Target, an Hpt domain protein from Duganella: MSHYRYQSIDPTVLMEAAGDHGTFITLSHTFLEHAPGLFSRLEQAFARRDYQAIAASSHALKGMAMLIGAATFSSELQRHESAARQGCALDAAQAELAPLLALVMREVTQSIVRAVPQN

Starting nanobody, numbered sequentially along the chain: QVQLVESGGGLVQAGGSLRLSCAASGSIFRIDVMGWYRQAPGKQREVVATSHSGGRLEYADSVKGRFTISRDNDKNTVDLQMNNLKPEDTADYYCRAFIFDRDGVLGMYWGQGTQVTVSS

Structure prediction before any mutation:
């Protein structure tokens, strides 16, 4: 049996929280559908230096990232949330978020395909 | 804050029917998944029926054809109509939901449960 490893997510985190295959699939699709919009709002907040919006958007996206086991992505979002709550921006670190989200999105898509029911 | 409250449990004779209801209240933007789980004494909790965003419904094999889940998005409720009940349906029944609050945060919520007892 193949042992598949993901670089940016841990699907067992979502599977344990979901407790059933159908819920795992629905919530995986929820991430794919909702995360880009949250990220777009975060990018707009960065551009405006709107610290309240940076904190709120980072917080919401971090919660979704944690659900799918995206530890690196959620940790980076935590850094931006914390800085924004202190009235600071991490300008250099902002550029790292889009590539991380792209990798996470790709791996969530792969995890949906590989979650074909066997029993 | 979001809360789930179940109602409708009780004692019923085998072959009878019950309708469970679960109401979600609080800061609700969208309910993605809402459904019913049960736990019989000495057993692990198991999924009974789920209602998904987009309208997909799923049922455990042991209840197909006997139980019907329905959702009312206006009232933020999910009901479980249980027909042709059997003693093995005896359990605590729990409502669970994955809900976006009005701040856009997705959370998992459980109700406190409602007891269903089916006598032979």
């Amino acid at each position: 049996m193949s042992h598949y490893r993901y670089q940016s997510i841990d699907p067992t985190v979502l599977m344990e929280a979901a407790g059933d295959h159908g819920t795992f699939i629905t919530l995986s699709h929820t991430f794919l559908e909702h995360a880009p919009g949250l990220f777009s709002r975060l990018e707009q907040a960065f551009a405006r230096r709107d610290y309240q919006a940076i904190a709120a958007s980072s917080h919401a996206l971090k919660g979704m990232a944690m659900l799918i086991g995206a530890a690196t992505f959620s940790s980076e979002l935590q850094r931006h949330e914390s800085a924004a709550r202190q009235g600071c921006a991490l300008d250099a670190a902002q550029a790292e978020l889009a590539p991380l989200l792209a990798l996470v999105m790709r791996e969530v898509t792969q995890s949906i395909v590989r979650a074909v029911p066997q029993n | 804050q979001v809360q789930l409250v179940e109602s409708g449990g009780g004692l019923v004779q085998a072959g009878g029917s019950l309708r469970l209801s679960c109401a979600a209240s609080g800061s609700i933007f969208r309910i993605d998944v809402m459904g019913w789980y049960r736990q019989a004494p000495g057993k692990q909790r198991e999924v009974v029926a789920t209602s998904h965003s987009g309208g997909r419904l799923e049922y455990a094999d042991s209840v197909k054809g006997r139980f019907t889940i329905s959702r009312d998005n206006d009232k933020n409720t999910v009901d479980l109509q249980m027909n042709n009940l059997k003693p093995e349906d005896t359990a605590d029944y729990y409502c669970r939901a994955f809900i976006f609050d009005r701040d856009g945060v997705l959370g998992m919520y459980w109700g406190q449960g409602t007891q269903v007892t089916v006598s032979s």

Every structure and binding change here is computed rather than measured, and reflects how a model judges each variant's interface.

## Candidate 1: R96 and F98

What does R96→I/F98→V do in CDR3? R96 hydrogen-bonds to the backbone of target A17 and A18 and pairs with D20, while F98 rests against target T23 and L27.

The pair is expected to hurt badly. No reliable pose emerges, perhaps because these smaller, nonpolar side chains replace neither the arginine's bonds nor the ring's surface.

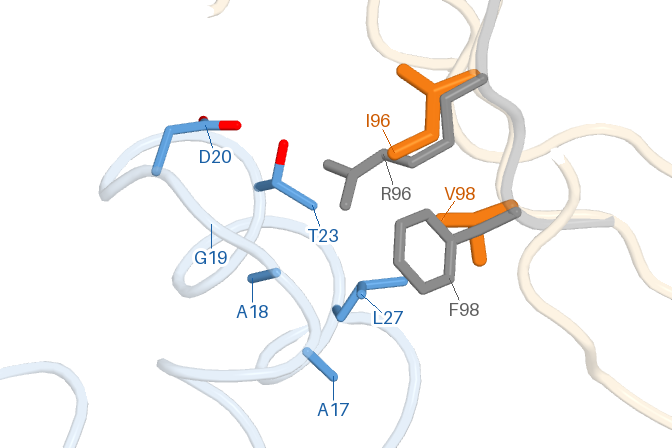
R96→I/F98→V laid onto the earlier pose near target A17, A18, D20, T23 and L27, with old side chains gray, new ones orange and target residues blue. Here and below, any dashes link polar atoms that lie close in one sampled model; the text goes by what most predictions agree on, which may be fewer bonds.

## Candidate 2: T50 and G104

How does T50→K/G104→N fare? T50 in CDR2 only grazes target D20 and T23, and G104 in CDR3 grazes target A60.

It is expected to hurt. K50 gains a salt bridge to target D20 and a hydrogen bond to T23, and N104 meets target L38. However, binder V33 loses packing on T23, H52 loses packing on T26, and R56 loses its bond to T26. The long lysine may crowd its neighbors.

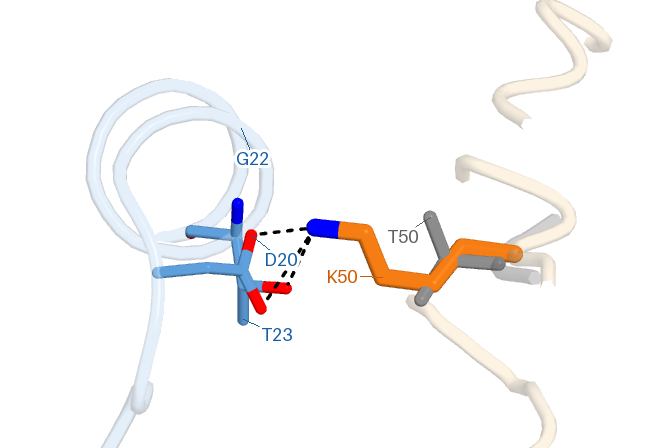
T50→K beside target D20, G22 and T23.

## Candidate 3: D32 and V105

What follows from D32→G/V105→I? D32 in CDR1 both packs against and hydrogen-bonds to target T30, while V105 in CDR3 touches target A60.

The model expects this to hurt greatly and finds no convincing pose. Either the lost bond or the added bulk could be responsible.

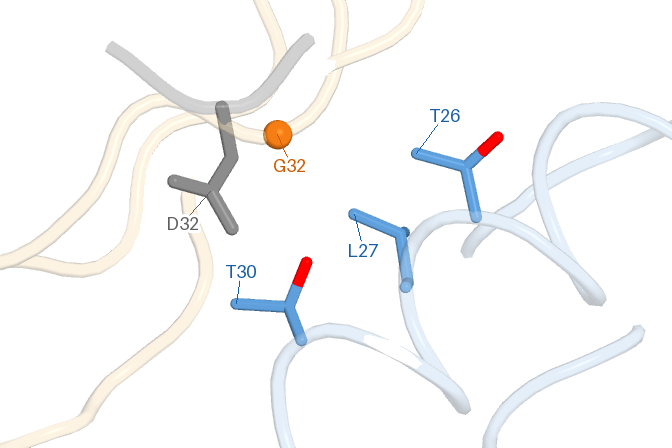
D32→G near target T26, L27 and T30.

## Candidate 4: F98 and F100

How do two CDR3 rings respond to F98→Y/F100→N? F98 lies against target T23 and L27, and F100 against target T30, H34 and M64.

Together the substitutions are expected to hurt severely, leaving the pose uncertain. Both add polarity where nonpolar rings sat, which may spoil the packing.

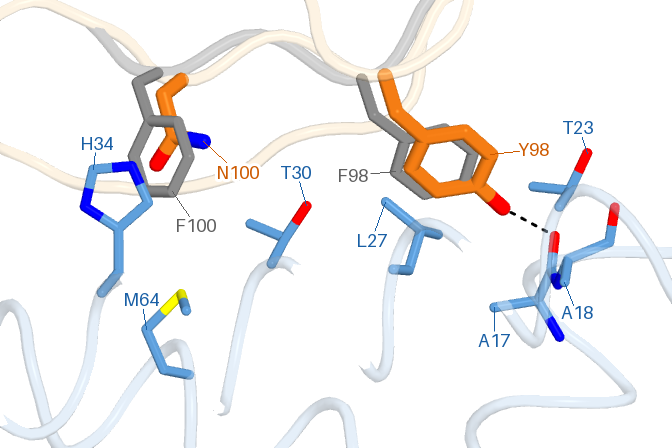
F98→Y/F100→N near target T23, L27, T30, H34 and M64.

## Candidate 5: F98

What about F98→W alone, enlarging the ring that touches target T23 and L27?

Predicted binding stays about the same. W98 keeps both contacts and also reaches target A17 and L67, so there seems to be room, though the extra contact brings no clear gain.

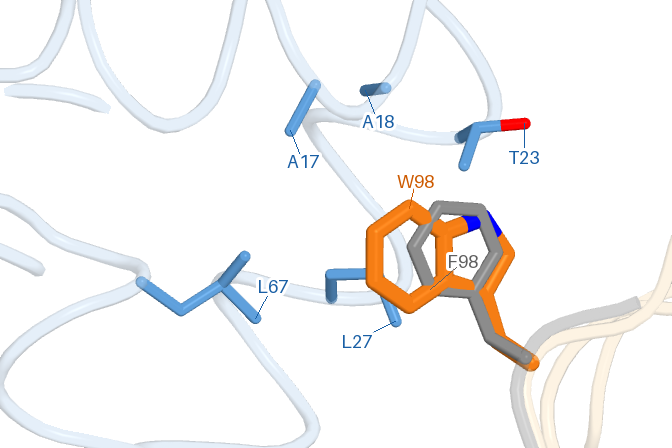
F98→W among target A17, T23, L27 and L67.

## Candidate 6: F100

What does F100→Y do to the ring lying on target T30, H34 and M64?

This substitution is expected to hurt. Y100 touches the same residues, so the contacts do not explain the loss. Its hydroxyl may lose water without finding a new partner.

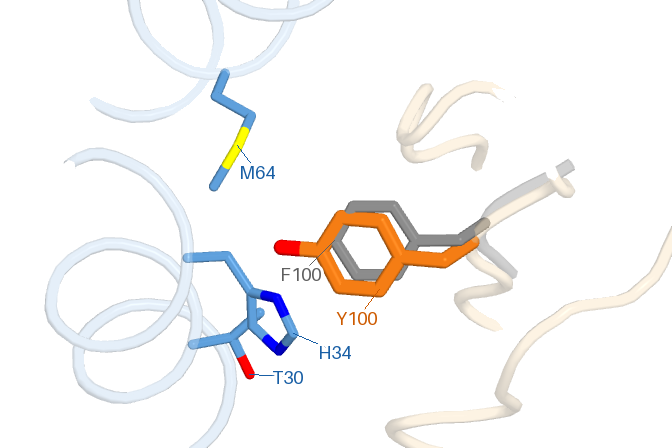
F100→Y against target T30, H34 and M64.

## Candidate 7: R96 and L106

Where does R96→Q/L106→Y lead? R96 bonds to target A17, A18 and D20, while L106, also in CDR3, just brushes target L27 and L67.

It is expected to hurt heavily, and the nanobody has no dependable placement. Both candidates that replace R96 lose the pose, hinting that its charge and reach matter, though each carries a second substitution.

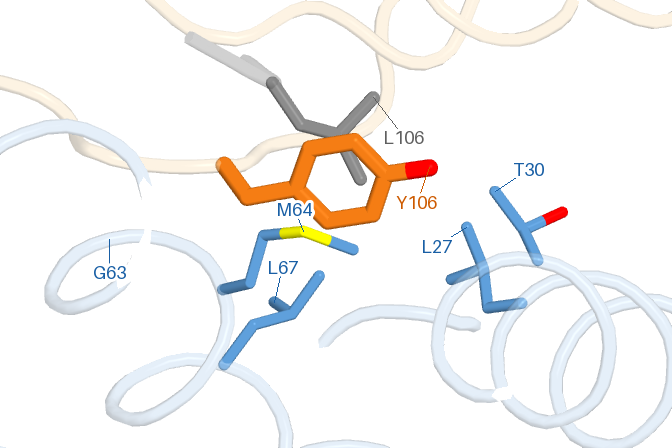
L106→Y near target L27, M64 and L67.

## Candidate 8: R56

What happens with R56→L in CDR2, where arginine hydrogen-bonds to target T26 and the backbone of G22?

The swap is expected to hurt. L56 makes no lasting target contact, and although binder V33 now reaches target L27, that apparently cannot make up for the missing bonds.

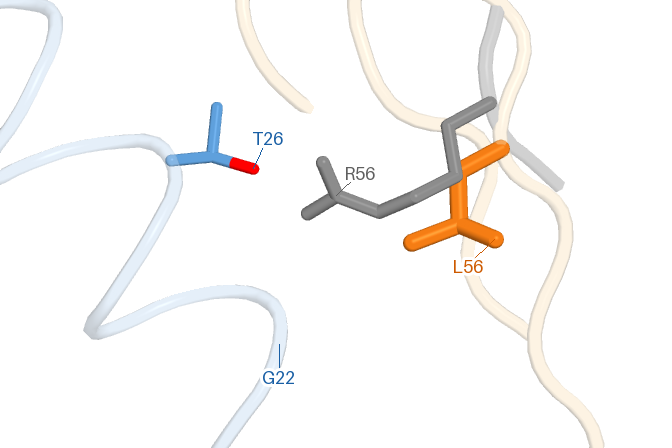
R56→L near target G22 and T26.

## Candidate 9: R56 and F98

How does R56→K/F98→Y compare? R56 bonds to target G22 and T26, and F98 contacts target T23 and L27.

The prediction is that it hurts. Y98 keeps the packing and adds a hydrogen bond to the backbone of target A17, but K56 has no stable contact. Positive charge alone seems not to replace arginine's forked, hydrogen-bonding tip.

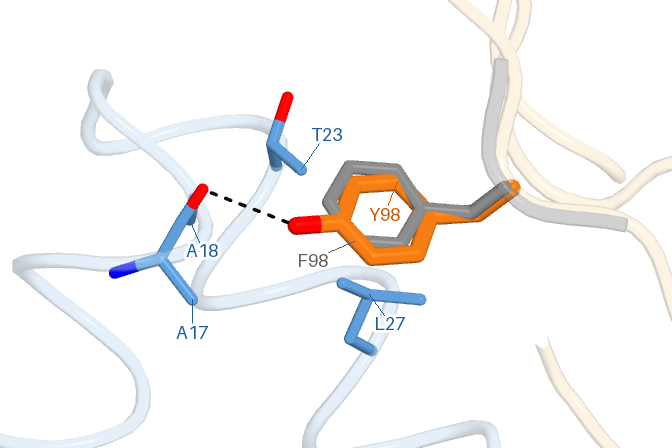
F98→Y near target A17, T23 and L27.

## Candidate 10: D32

What does D32→G do by itself, removing the side chain that bonds to target T30?

It is expected to hurt sharply, with no trustworthy pose. This substitution could therefore account for candidate 3 without V105→I. The bond to T30 may anchor CDR1, and glycine may also loosen the loop.

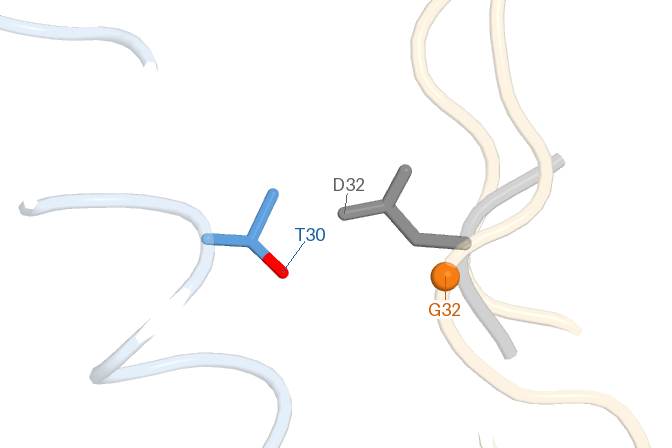
D32→G beside target T30.

## Candidate 11: G104

What comes of G104→Y, where glycine scarcely reaches target A60?

The substitution is expected to help, and this candidate becomes the current lead. Y104 leans against target R41, probably supplying contact surface that glycine could not.

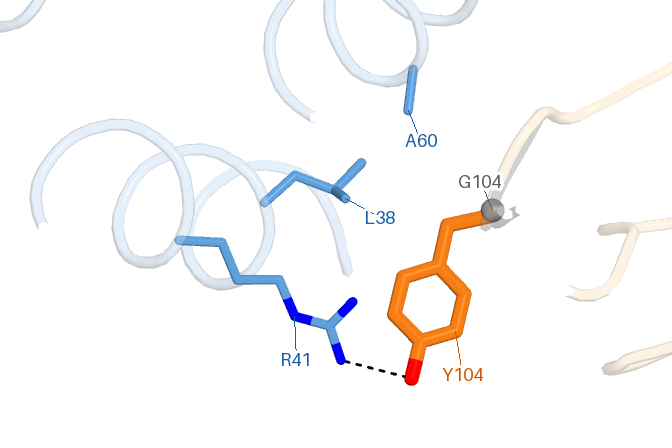
G104→Y near target L38, R41 and A60.

## Candidate 12: F29

With Y104 in place, what is the effect of F29→S, at a CDR1 position with no consistent target contact?

It is expected to make little difference, and the current lead stays. S29 also stays clear of the target, which likely explains the tolerance.

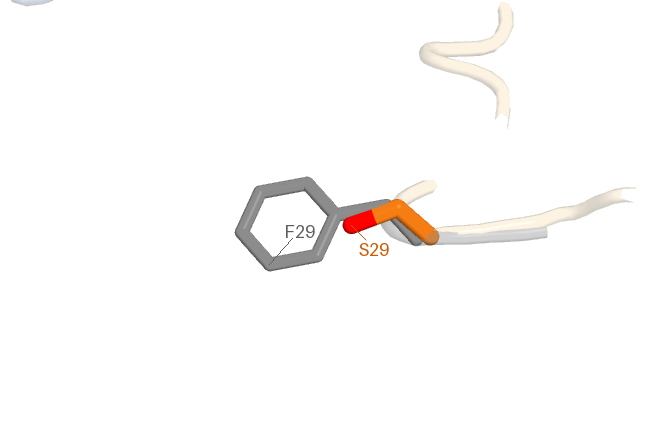
F29→S, with no target residue close enough to be drawn.

## Candidate 13: H52 and V105

How does H52→I/V105→M turn out? H52 in CDR2 sits against target G22 and T26 and hydrogen-bonds to T26, while V105 touches target A60.

This pair is expected to hurt a great deal, and no clear pose forms. Isoleucine cannot make histidine's bond, and methionine may be too long beside A60, but the effects cannot be separated.

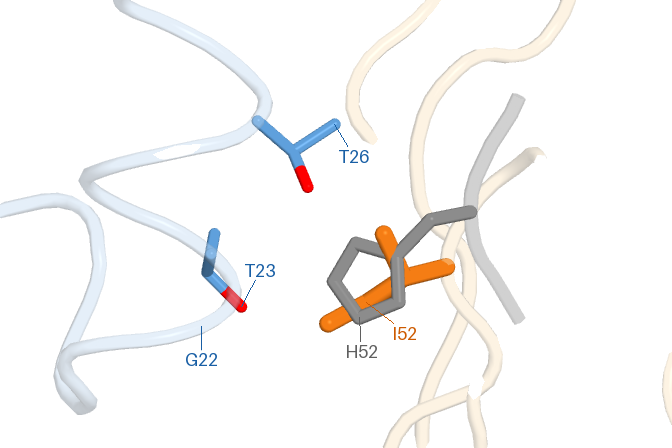
H52→I near target G22, T23 and T26.

## Candidate 14: E58 and F98

What does E58→D/F98→W bring? E58 in CDR2 holds its negative charge close to that of target D20, and F98 touches target T23 and L27.

The combination is expected to help, and both substitutions pass into the current lead. D58 only skims target G22, and W98 again adds target A17 and L67, though binder D32 loses its packing on T30. Since F98→W was neutral earlier, the shorter acid may be easing repulsion, but E58→D is not tested alone.

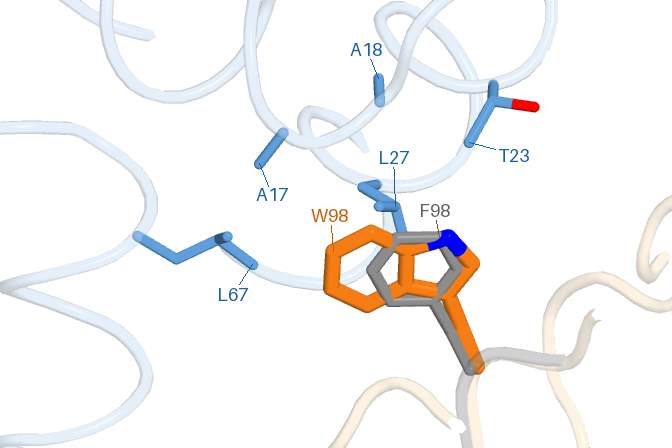
F98→W among target A17, T23, L27 and L67.

## Candidate 15: S53 and Y104

What results from S53→P/Y104→D? S53 in CDR2 lightly touches target T26, and Y104 now rests on target L38 and R41.

These substitutions are expected to help, making this the current lead. P53 packs against target T26. D104 forms a salt bridge with target R41, hydrogen-bonds to H34, and lies against H34 and L38. Binder D32 regains its packing on T30, while binder R30 leaves H34. Charge pairing and a stiffer CDR2 could both contribute.

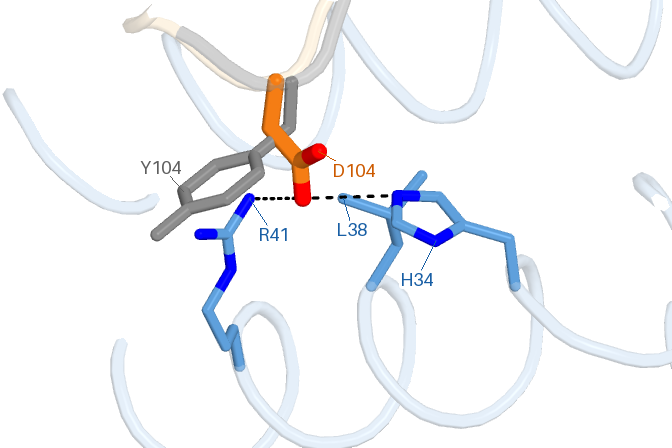
Y104→D beside target H34, L38 and R41.

## Candidate 16: D32 and F100

What happens under D32→R/F100→G? D32 bonds to target T30, and F100 covers target T30, H34 and M64.

The change is expected to hurt badly relative to the current lead. The nanobody adopts a different pose, with R32 bonding to the backbone of target L32 and pairing with E33, and G100 making no persistent contact. Losing both holds around T30 probably lets it shift.

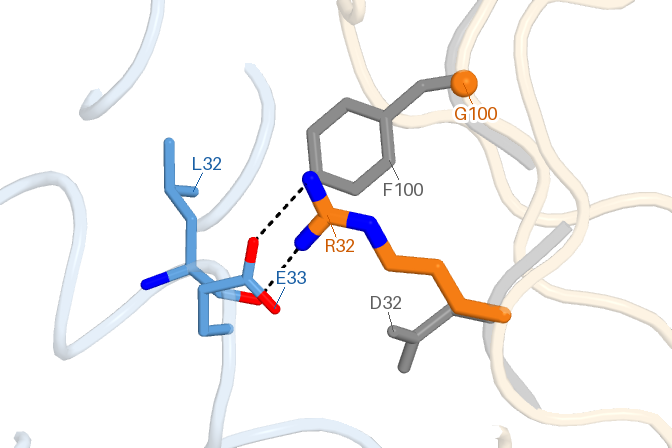
D32→R/F100→G near target L32 and E33, with the old binder laid onto the new pose.

## Candidate 17: T50 and F100

How does T50→A/F100→M perform? T50 makes slight contact with target T23, and F100 spans target T30, H34 and M64.

It is expected to hurt. A50 loses touch with the target, and M100 keeps only H34, suggesting that a flexible chain covers this patch less well than a ring. Binder Y37 gains a bond to the backbone of target A18, but binder V47 leaves target D20 and binder D58 comes near its like charge.

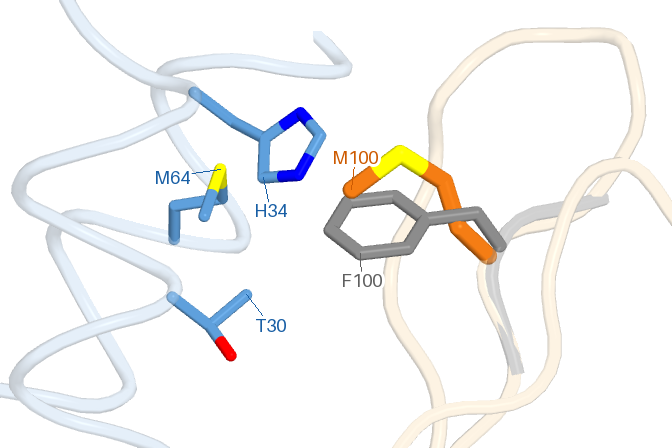
F100→M near target T30, H34 and M64.

## Candidate 18: D32

What does D32→Y do, putting a ring in place of the acid that bonds to target T30?

The model expects it to hurt severely and cannot settle on a pose. With glycine and tyrosine each giving this result alone, the position seems to need aspartate's particular size and bonding geometry.

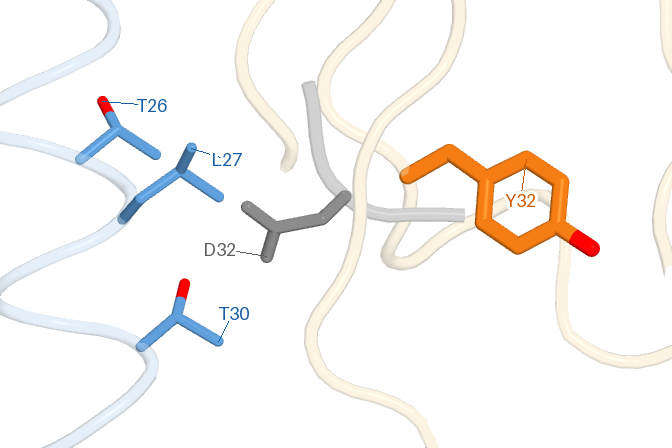
D32→Y laid onto the earlier pose near target T26, L27 and T30.

## Candidate 19: H52 and D104

What is the effect of H52→Y/D104→G? H52 touches target G22 and bonds to T26, while D104 engages target H34, L38 and R41.

This is expected to hurt greatly. Y52 packs against G22 and T26 without the hydrogen bond, and G104 merely brushes target L38 and A60. Binder Y37 and V47 also lose target D20, and binder R56 loses its bond to G22. Both ends of the interface appear to loosen.

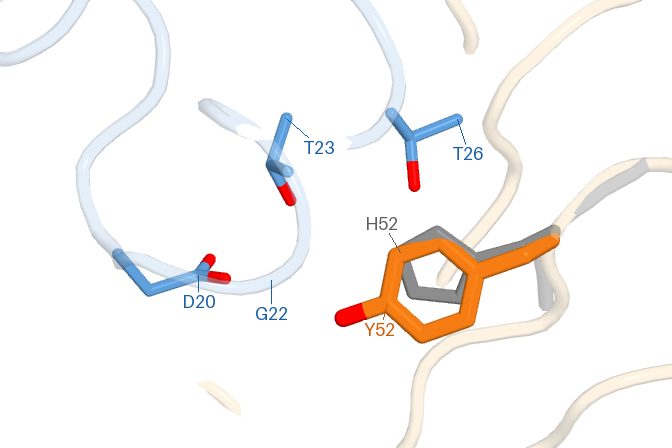
H52→Y near target D20, G22, T23 and T26.

## What the predictions favor

The best design is candidate 15, which carries S53→P/E58→D/F98→W/G104→D. Its interface is confidently modelled, and it is predicted to bind far better than the starting nanobody.

Its sequence: QVQLVESGGGLVQAGGSLRLSCAASGSIFRIDVMGWYRQAPGKQREVVATSHPGGRLDYADSVKGRFTISRDNDKNTVDLQMNNLKPEDTADYYCRAWIFDRDDVLGMYWGQGTQVTVSS

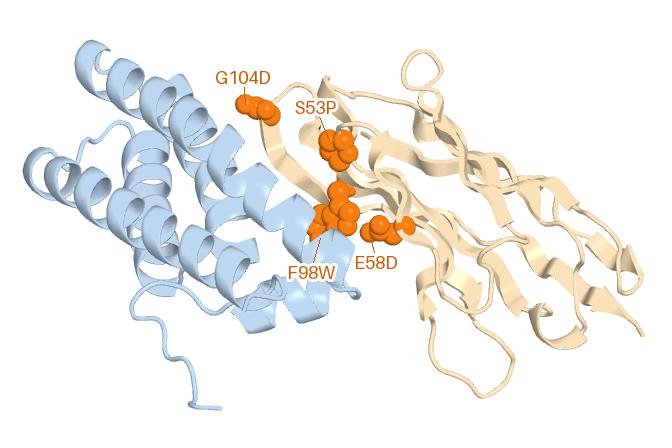
The whole final complex, with the target pale blue, the binder pale orange and side chains that differ from the start as orange spheres.

The predictions favor aromatic packing on the target's helices: phenylalanine or tryptophan at binder position 98 over target T23 and L27, and phenylalanine at 100 over target T30, H34 and M64. Binder V33, P53 and V105 add compact nonpolar contacts.

Specific polar groups surround this core. Binder D32 bonds to target T30, H52 and R56 to target T26, and R96 to the backbone of target A17 and A18, while framework Y37 and V47 meet target D20. At binder position 104, a side chain that reaches target R41 is favored, with aspartate in the best design.

The predictions argue against replacing binder D32 or R56, or adding a hydroxyl to F100. Less firmly, since the evidence comes from paired substitutions, they discourage replacing H52 or R96, shrinking the rings at 98 and 100, and placing a long acidic side chain near target D20.